# Designing a minibinder against a Niallia DNA-binding protein

The target is a DNA-binding protein from Niallia, or possibly one domain of it.

Target sequence: MISISNEKELRSYIQDQLLFTSEAAELLECSRQAISLAVKNGTLEPVKDTGKERLFLRSDINAYKERRSRK

Starting binder sequence: SKRERIVNSVAALFLIAVLAVAERNGITEFDINIPAKDAEEFADKITKALKKGDTKALIKIIRKFMEKNVKGFSEKEKNEVIEELIKSLLSQ

The two are predicted to dock like this:
């Protein structure tokens, strides 16, 4: 259930659920270049890609981290 | 799961579009209430319409979803959200 009552809450929800490339790299403890390679190889898919900046689901980044650690 | 990822991705793109339109138009108060079942149904319909390249279906699906799940946007502002979301969906 998503329940949002104003612009401030919407912005906070988006900021909590989505990560820019730098934030994703920080969470994964890797370089931004490693993120770019993962996207190029299709092992990680951004939700939105504007060319200047990519956005990732936090849940996708967490899942990627889990897959990486299983080996 | 792949389906859960698609549902989450479509919901995220929708909310990003709503925020963009709200910021652009100075809309600070509104209501968004999206039950999990509505988000799932929305993503399924969007995916089907995208596979067919059916832009008219996309417009109808998004408009109905907004009418049910979003309050506080004028008809013009709803049209702007539809346009924003379609641009995002097609610019993959």
């Amino acid at each position: 259930m998503i329940s949002i009552s104003n612009e401030k809450e919407l912005r906070s929800y988006i900021q909590d659920q989505l990560l820019f490339t730098s934030e994703a790299a920080e969470l994964l403890e890797c370089s931004r270049q490693a993120i770019s390679l993962a996207v190029k190889n299709g092992t990680l898919e951004p939700v939105k890609d504007t060319g200047k900046e990519r956005l990732f689901l936090r849940s996708d980044i967490n899942a990627y981290k889990e897959r990486r650690s299983r080996k | 799961s792949k389906r859960e990822r698609i549902v989450n991705s479509v919901a995220a793109l929708f909310l990003i579009a709503v925020l963009a339109v709200a910021e652009r138009n100075g809309i600070t108060e509104f209501d968004i209430n999206i039950p999990a079942k509505d988000a799932e149904e929305f993503a399924d319909k969007i995916t089907k319409a995208l596979k067919k390249g059916d832009t008219k279906a996309l417009i109808k699906i998004i408009r109905k979803f907004m009418e049910k799940n979003v309050k506080g946007f004028s008809e013009k502002e709803k049209n702007e959200v539809i346009e924003e979301l379609i641009k995002s969906l097609l610019s993959q």

Nothing here has been measured: every structure and outcome is a prediction.

## 1. Val18Leu, Ile27Arg, Phe30Thr, Ile32His

Changing the binder by Val18Leu, Ile27Arg, Phe30Thr and Ile32His is predicted to be severely damaging, and the starting design remains the baseline. The variant cannot be placed reliably on the target. In the baseline, binder Val18 (first helix), Phe30 (loop) and Ile32 (strand) all rest against target Leu10. Making two of them polar may spoil this hydrophobic cluster, although no change is tested alone.

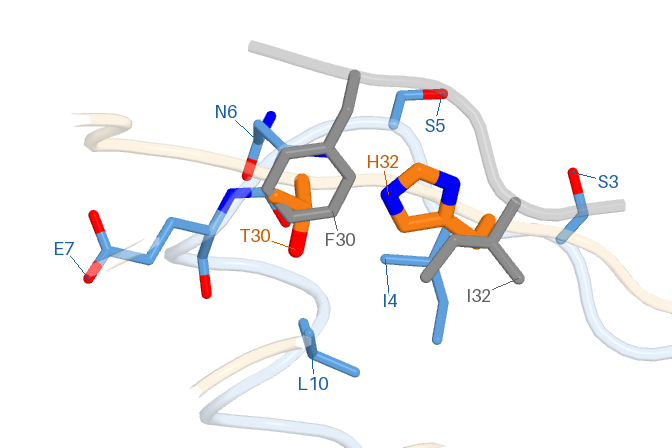
Phe30Thr and Ile32His are laid onto the baseline pose near target Ile4 and Leu10, with old side chains gray, new ones orange and target residues blue. Throughout, dashed lines are the polar contacts of just the one model drawn; a bond that most other predictions lack is treated as absent in the text.

## 2. Ile27Tyr, Thr28Asn, Phe30Asn

The loop variant Ile27Tyr, Thr28Asn, Phe30Asn is a far poorer predicted binder and is dropped. Binder Tyr27 gains hydrogen bonds to the backbone of target Asn6 and Glu7. However, binder position 28 loses its backbone bond to that glutamate, and the small, polar Asn30 no longer reaches target Leu10. The new bonds apparently cannot repay these losses.

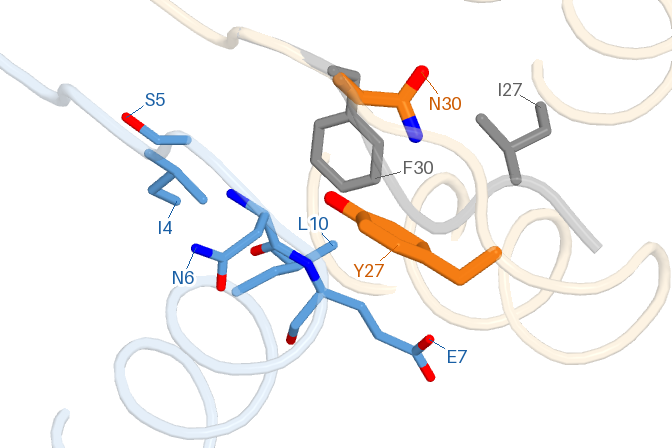
Phe30Asn and Ile27Tyr are shown beside target Asn6, Glu7 and Leu10.

## 3. Arg5Asn, Asn8Ile, Ser88Gln

With Arg5Asn, Asn8Ile and Ser88Gln, the binder is predicted to bind much more weakly, so the baseline stands. Binder Arg5, in the first helix, forms salt bridges with target Glu45 and Asp60, which a short, neutral asparagine cannot replace. Binder Ile8 only grazes the surface, and Gln88 in the last helix loses the serine's hydrogen bond to target Lys48. Lost polar pairing is a likely cause.

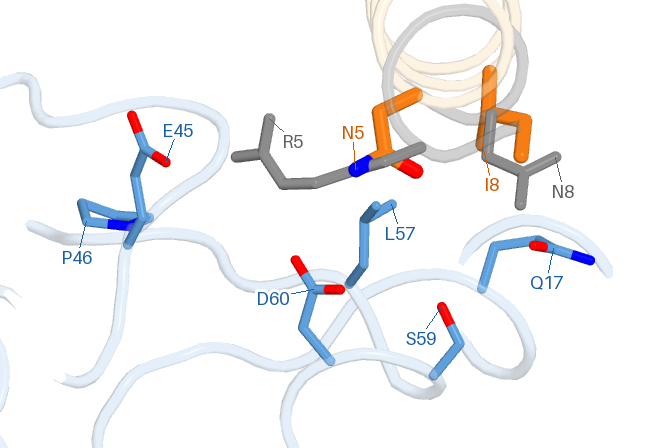
Arg5Asn and Asn8Ile are shown near target Glu45, Leu57 and Asp60.

## 4. Ser9Asp, Glu23Gln, Glu29Ile, Phe30Val

Ser9Asp, Glu23Gln, Glu29Ile and Phe30Val together are predicted to be strongly deleterious and are not kept. Binder Asp9 brings a negative charge close to target Asp60. Binder Gln23 replaces repulsion from target Glu7 with a hydrogen bond, but gives up a salt bridge to target Arg11. In the binder loop, Ile29 remains peripheral and the shorter Val30 loses its packing against target Glu7 and Leu10. Both charge and fit may contribute.

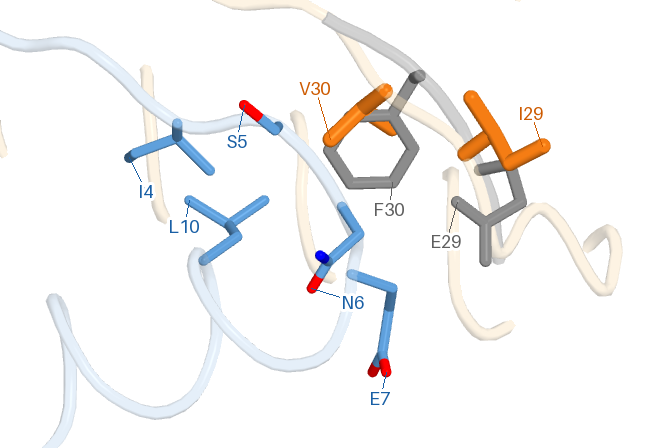
Phe30Val and Glu29Ile are shown along target Ser5, Asn6, Glu7 and Leu10.

## 5. Leu15Ile, Leu19Gln, Ser88Trp

The variant carrying Leu15Ile, Leu19Gln and Ser88Trp is inferior by the score and is set aside. Binder Ile15 touches target Ile4 instead of Ile2, while Gln19 puts a polar amide against target Leu10 and Ile14. Binder Val18 and Ile32 lose touch with target Leu10, and binder Glu23 loses its salt bridge, suggesting a disturbed fit around the first helix. Binder Trp88 lies against target Lys48 and Thr50 without the former hydrogen bond.

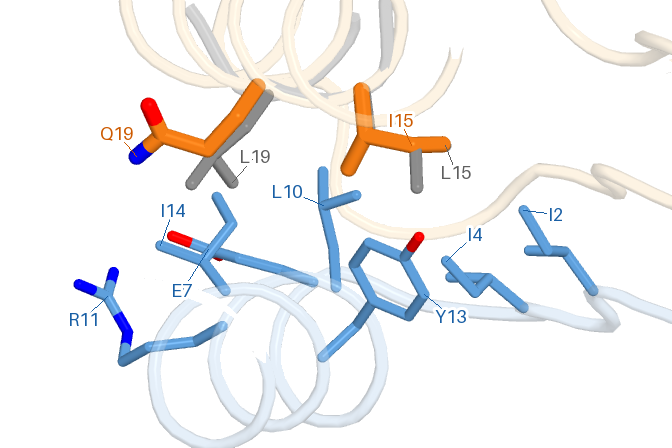
Leu15Ile and Leu19Gln are shown against target Ile2, Ile4, Leu10 and Ile14.

## 6. Leu19Phe, Glu23Met, Phe30Tyr, Ile32Gly

Combining Leu19Phe, Glu23Met, Phe30Tyr and Ile32Gly gives a much poorer predicted binder, leaving the baseline in place. No dependable complex emerges. Glycine removes the binder side chain that covers target Ile4 and Leu10, and it generally destabilizes strands. Methionine cannot form a salt bridge with target Arg11, and the larger aromatic groups may crowd the interface. These explanations cannot be separated.

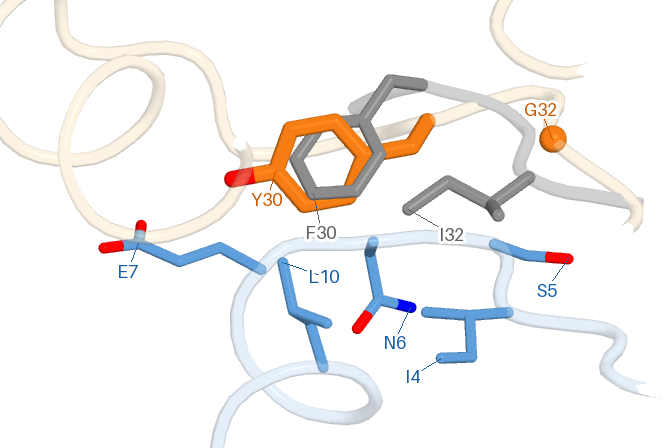
Phe30Tyr and Ile32Gly are laid onto the baseline pose beside target Ile4 and Leu10.

## 7. Glu29Lys, Asn33Gln, Ser88Val, Gln92Glu

The changes Glu29Lys, Asn33Gln, Ser88Val and Gln92Glu are predicted to be highly damaging and are discarded. Binder Gln33 keeps the hydrogen bond to target Ser3 and adds packing on target Met1, while binder Lys29 and Glu92 make only glancing contact. The main losses involve target Lys48, which no longer bonds to binder position 88 or packs against binder Leu13. These modest differences do not fully explain so large a decline.

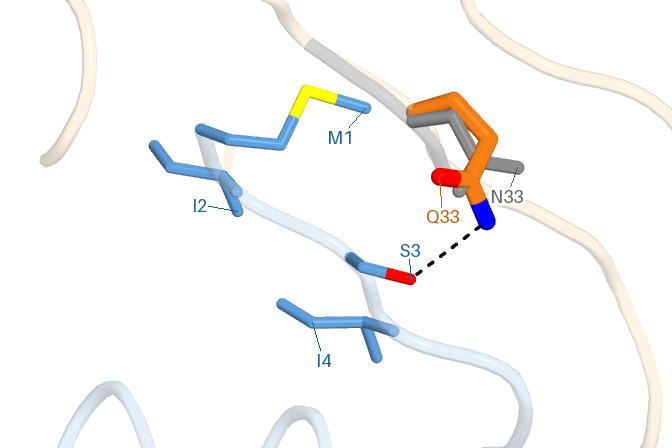
Asn33Gln is shown beside target Met1 and Ser3.

## 8. Asp31Tyr, Asn33Arg, Ala36Met

Asp31Tyr, Asn33Arg and Ala36Met are predicted to be neutral as a group, and the baseline is retained. Binder Tyr31 settles against target Ser5, Arg33 gives up the hydrogen bond to target Ser3, and Met36, like the alanine, only brushes target Met1. The binder strand pairs with the target through the backbone of its residues 32 and 34, which may leave neighboring side chains some freedom.

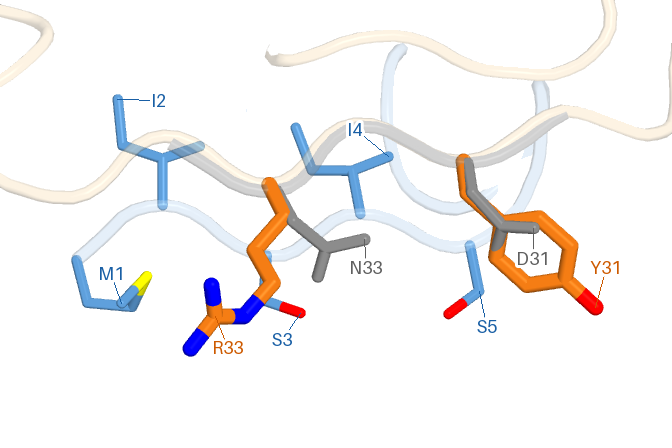
Asn33Arg and Asp31Tyr are shown along target Met1 through Ser5.

## 9. Phe30Met, Ala36Asp, Ser88Asp

With Phe30Met, Ala36Asp and Ser88Asp, the binder is predicted to bind more tightly, and all three changes enter the baseline. Binder Asp88 turns a hydrogen bond with target Lys48 into a salt bridge. Asp36, in the binder's second helix, hydrogen-bonds to the backbone of target Met1. Binder Met30 still lies against target Asn6 and Glu7 but loses Leu10, so that contact is evidently dispensable in this setting. The new polar interactions plausibly supply the gain, though neither is isolated.

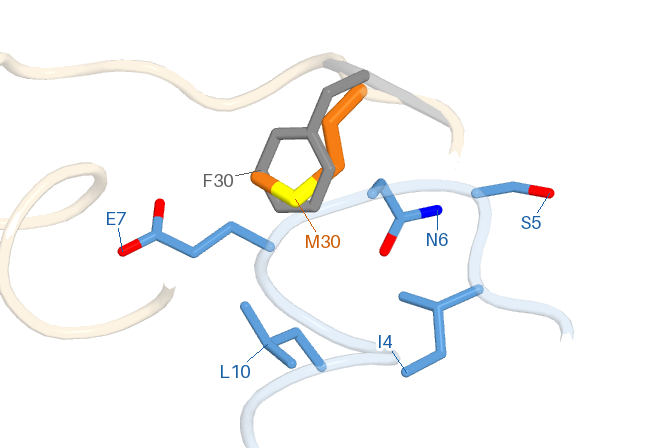
Phe30Met is shown near target Asn6, Glu7 and Leu10.

## 10. Asn8Arg, Ser9Ala, Ala12Leu, Ile16Arg

Asn8Arg, Ser9Ala, Ala12Leu and Ile16Arg, all in the binder's first helix, are predicted to be advantageous and are carried forward as the new baseline. Binder Leu12 extends the alanine's contact with target Leu18 to Tyr13 and Gln17, and binder Ala9 fits against target Val47. Binder Arg8 adds a hydrogen bond to target Ser59.

Binder Arg16 trades packing on target Leu18 for packing on Leu55 and a salt bridge with Glu53, despite approaching the positive Lys48. That lysine also gains hydrogen bonds from binder Asp88 and Ser91. Fuller packing and added polar pairing probably share the credit.

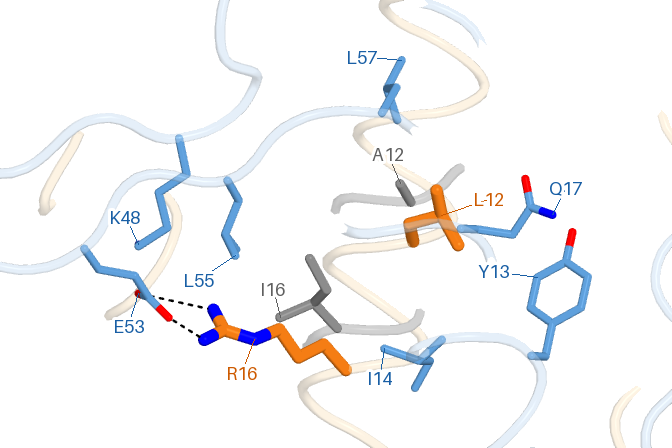
Ile16Arg and Ala12Leu are shown among target Tyr13, Gln17, Lys48, Glu53 and Leu55.

## 11. Val18Glu, Glu23Pro, Glu29Ser, Asp88Ile

A far poorer predicted binder results from Val18Glu, Glu23Pro, Glu29Ser and Asp88Ile, and none is adopted. The model finds no convincing binding arrangement. Binder Glu18 would put a charge against hydrophobic target Leu10, and proline tends to break helices. The binder also loses the acids that pair with target Arg11 and Lys48. Any of these could be responsible.

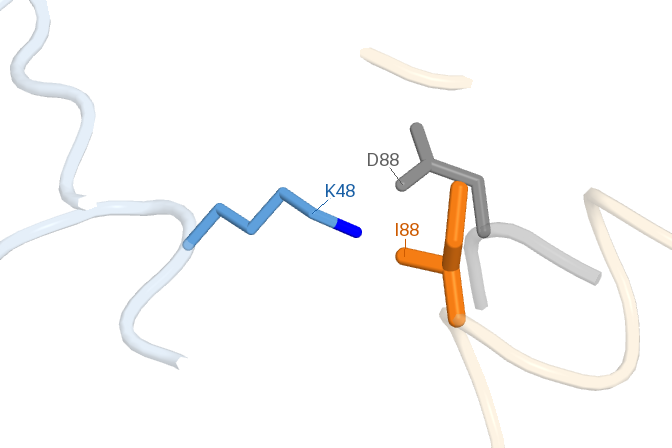
Asp88Ile is laid onto the baseline pose next to target Lys48.

## 12. Asp31Asn, Asn33Ile, Lys60Glu

Asp31Asn, Asn33Ile and Lys60Glu are predicted to be tolerated, without displacing the baseline. Binder position 31 only skims target Ile4 with either side chain, and position 60, in the third helix, stays clear of the interface. Binder Ile33 loses the hydrogen bond to target Ser3 and the packing on Met1, again suggesting that this bond matters little.

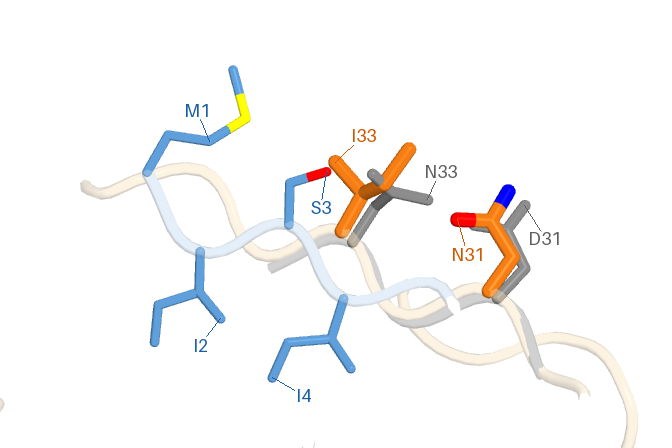
Asn33Ile and Asp31Asn are shown along target Met1 through Ile4.

## 13. Leu12Met, Leu15Ala, Arg16Gly, Ser91Asn

The variant with Leu12Met, Leu15Ala, Arg16Gly and Ser91Asn is predicted to bind more weakly and is not pursued. Binder Met12 keeps the leucine's contacts and adds target Leu57, but binder Ala15 is too short to reach target Ile2 and Leu10. Binder Gly16 forfeits the salt bridge to target Glu53 and may loosen the helix, while Asn91 loses the bond to target Lys48. The losses appear to outweigh the added packing.

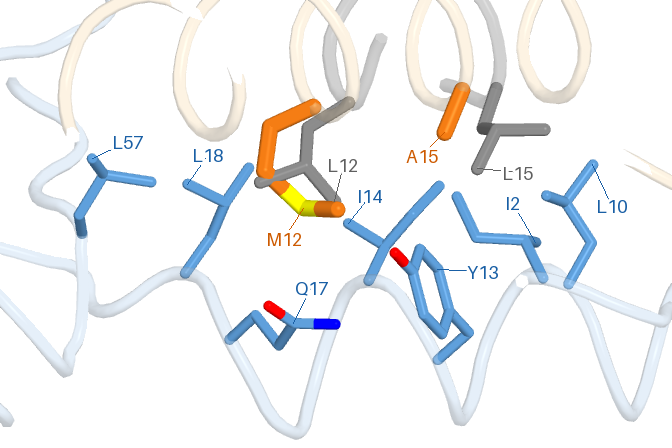
Leu12Met and Leu15Ala are shown against target Ile2, Leu10, Tyr13 and Leu57.

## 14. Leu15Trp, Ala22Gln, Asn33Gln

Leu15Trp, Ala22Gln and Asn33Gln are predicted to be severely deleterious, so the baseline holds. No trustworthy placement is obtained. Binder Leu15 nestles among target Ile2, Leu10, Tyr13 and Ile14, where tryptophan may simply be too bulky. The larger binder Gln22, near target Glu7, and Gln33 cannot be ruled out as contributors.

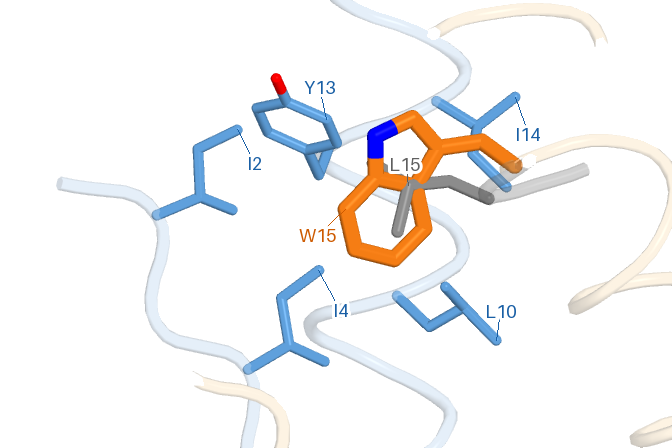
Leu15Trp is shown among target Ile2, Leu10, Tyr13 and Ile14.

## 15. Arg16Ile, Met30Phe, Asp88Ser

Arg16Ile, Met30Phe and Asp88Ser restore three starting residues; the result is inferior by the score and is not kept. Binder Ile16 regains target Ile14 and Leu18, and binder Phe30 regains target Leu10. However, the salt bridges to target Glu53 and Lys48 disappear, as does the hydrogen bond from binder Ser91. The charge pairs seem to be worth more than the recovered hydrophobic contacts.

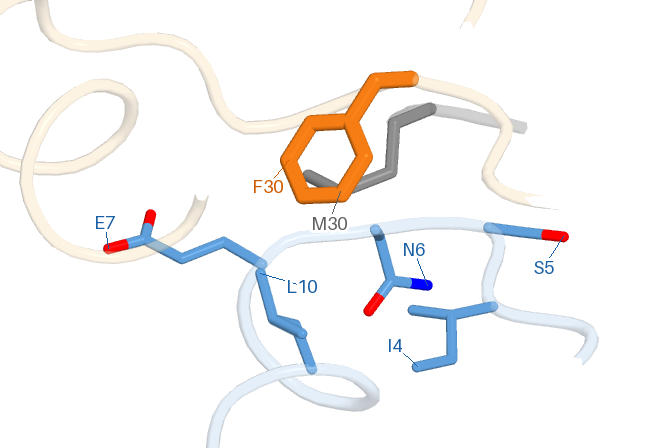
Met30Phe is shown near target Asn6, Glu7 and Leu10.

## 16. Ala20Lys, Glu29Lys, Asn33Ser, Pro35Asp

Ala20Lys, Glu29Lys, Asn33Ser and Pro35Asp yield an equally good predicted binder, and the baseline is unchanged. Binder Lys20 approaches the like-charged target Lys48, and Lys29 stays at the margin. Binder Ser33 and Asp35 loosen their contact with target Met1, and the bond to target Ser3 is lost. These peripheral interactions appear to count for little.

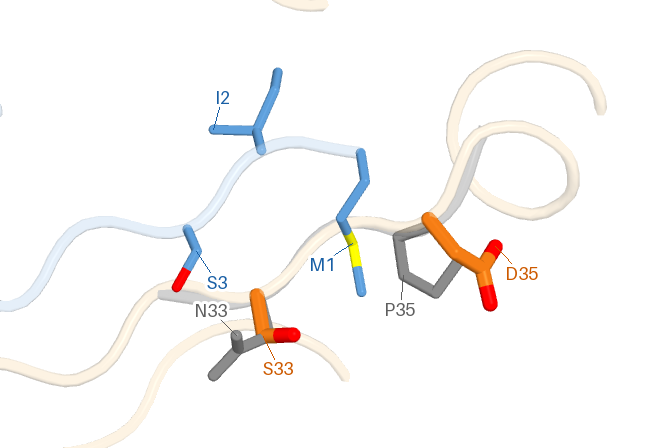
Asn33Ser and Pro35Asp are shown beside target Met1, Ile2 and Ser3.

## What this target wants from a binder

The best design overall is variant 10, which carries Asn8Arg, Ser9Ala, Ala12Leu, Ile16Arg, Phe30Met, Ala36Asp and Ser88Asp. It is a better predicted binder than the starting design, with a confidently modelled interface.

Final binder sequence: SKRERIVRAVALLFLRAVLAVAERNGITEMDINIPDKDAEEFADKITKALKKGDTKALIKIIRKFMEKNVKGFSEKEKNEVIEELIKDLLSQ

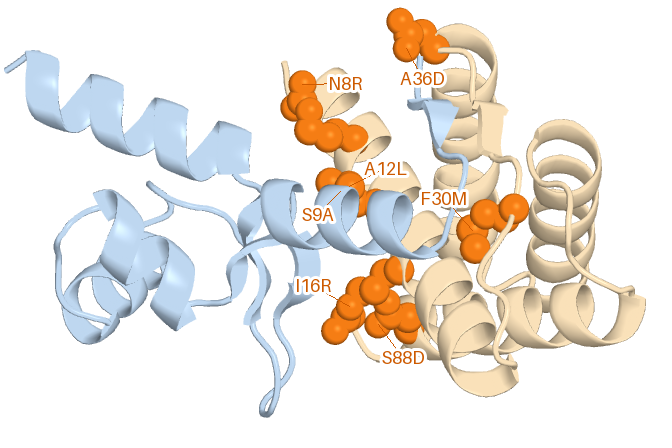
The final complex is shown with the target pale blue, the binder pale orange and side chains that differ from the start as orange spheres.

Because changes always come in groups, preferences at single positions are inferences. The predictions favor medium-sized aliphatic side chains at binder positions 12, 15, 18, 19 and 32, covering target Ile2, Ile4, Leu10, Tyr13, Ile14 and Leu18. They also favor keeping the backbone pairing of binder Ile32 and Ile34 with the target strand. Methionine or phenylalanine serves at binder position 30.

Around this core, the predictions favor complementary charges: binder Arg5 with target Glu45 and Asp60, binder Arg16 with target Glu53, binder Glu23 with target Arg11, and binder Asp88 with target Lys48. Binder Arg8, Asp36 and Ser91 add hydrogen bonds. Binder positions 29, 31, 33, 35 and 60 appear more permissive, although both variants with Gln33 fare badly.

The predictions argue against polar, very small or oversized residues in the hydrophobic core, short or polar residues at binder position 30, an acid facing target Asp60, glycine or proline within the contacting helix and strand, and removal of the salt bridges.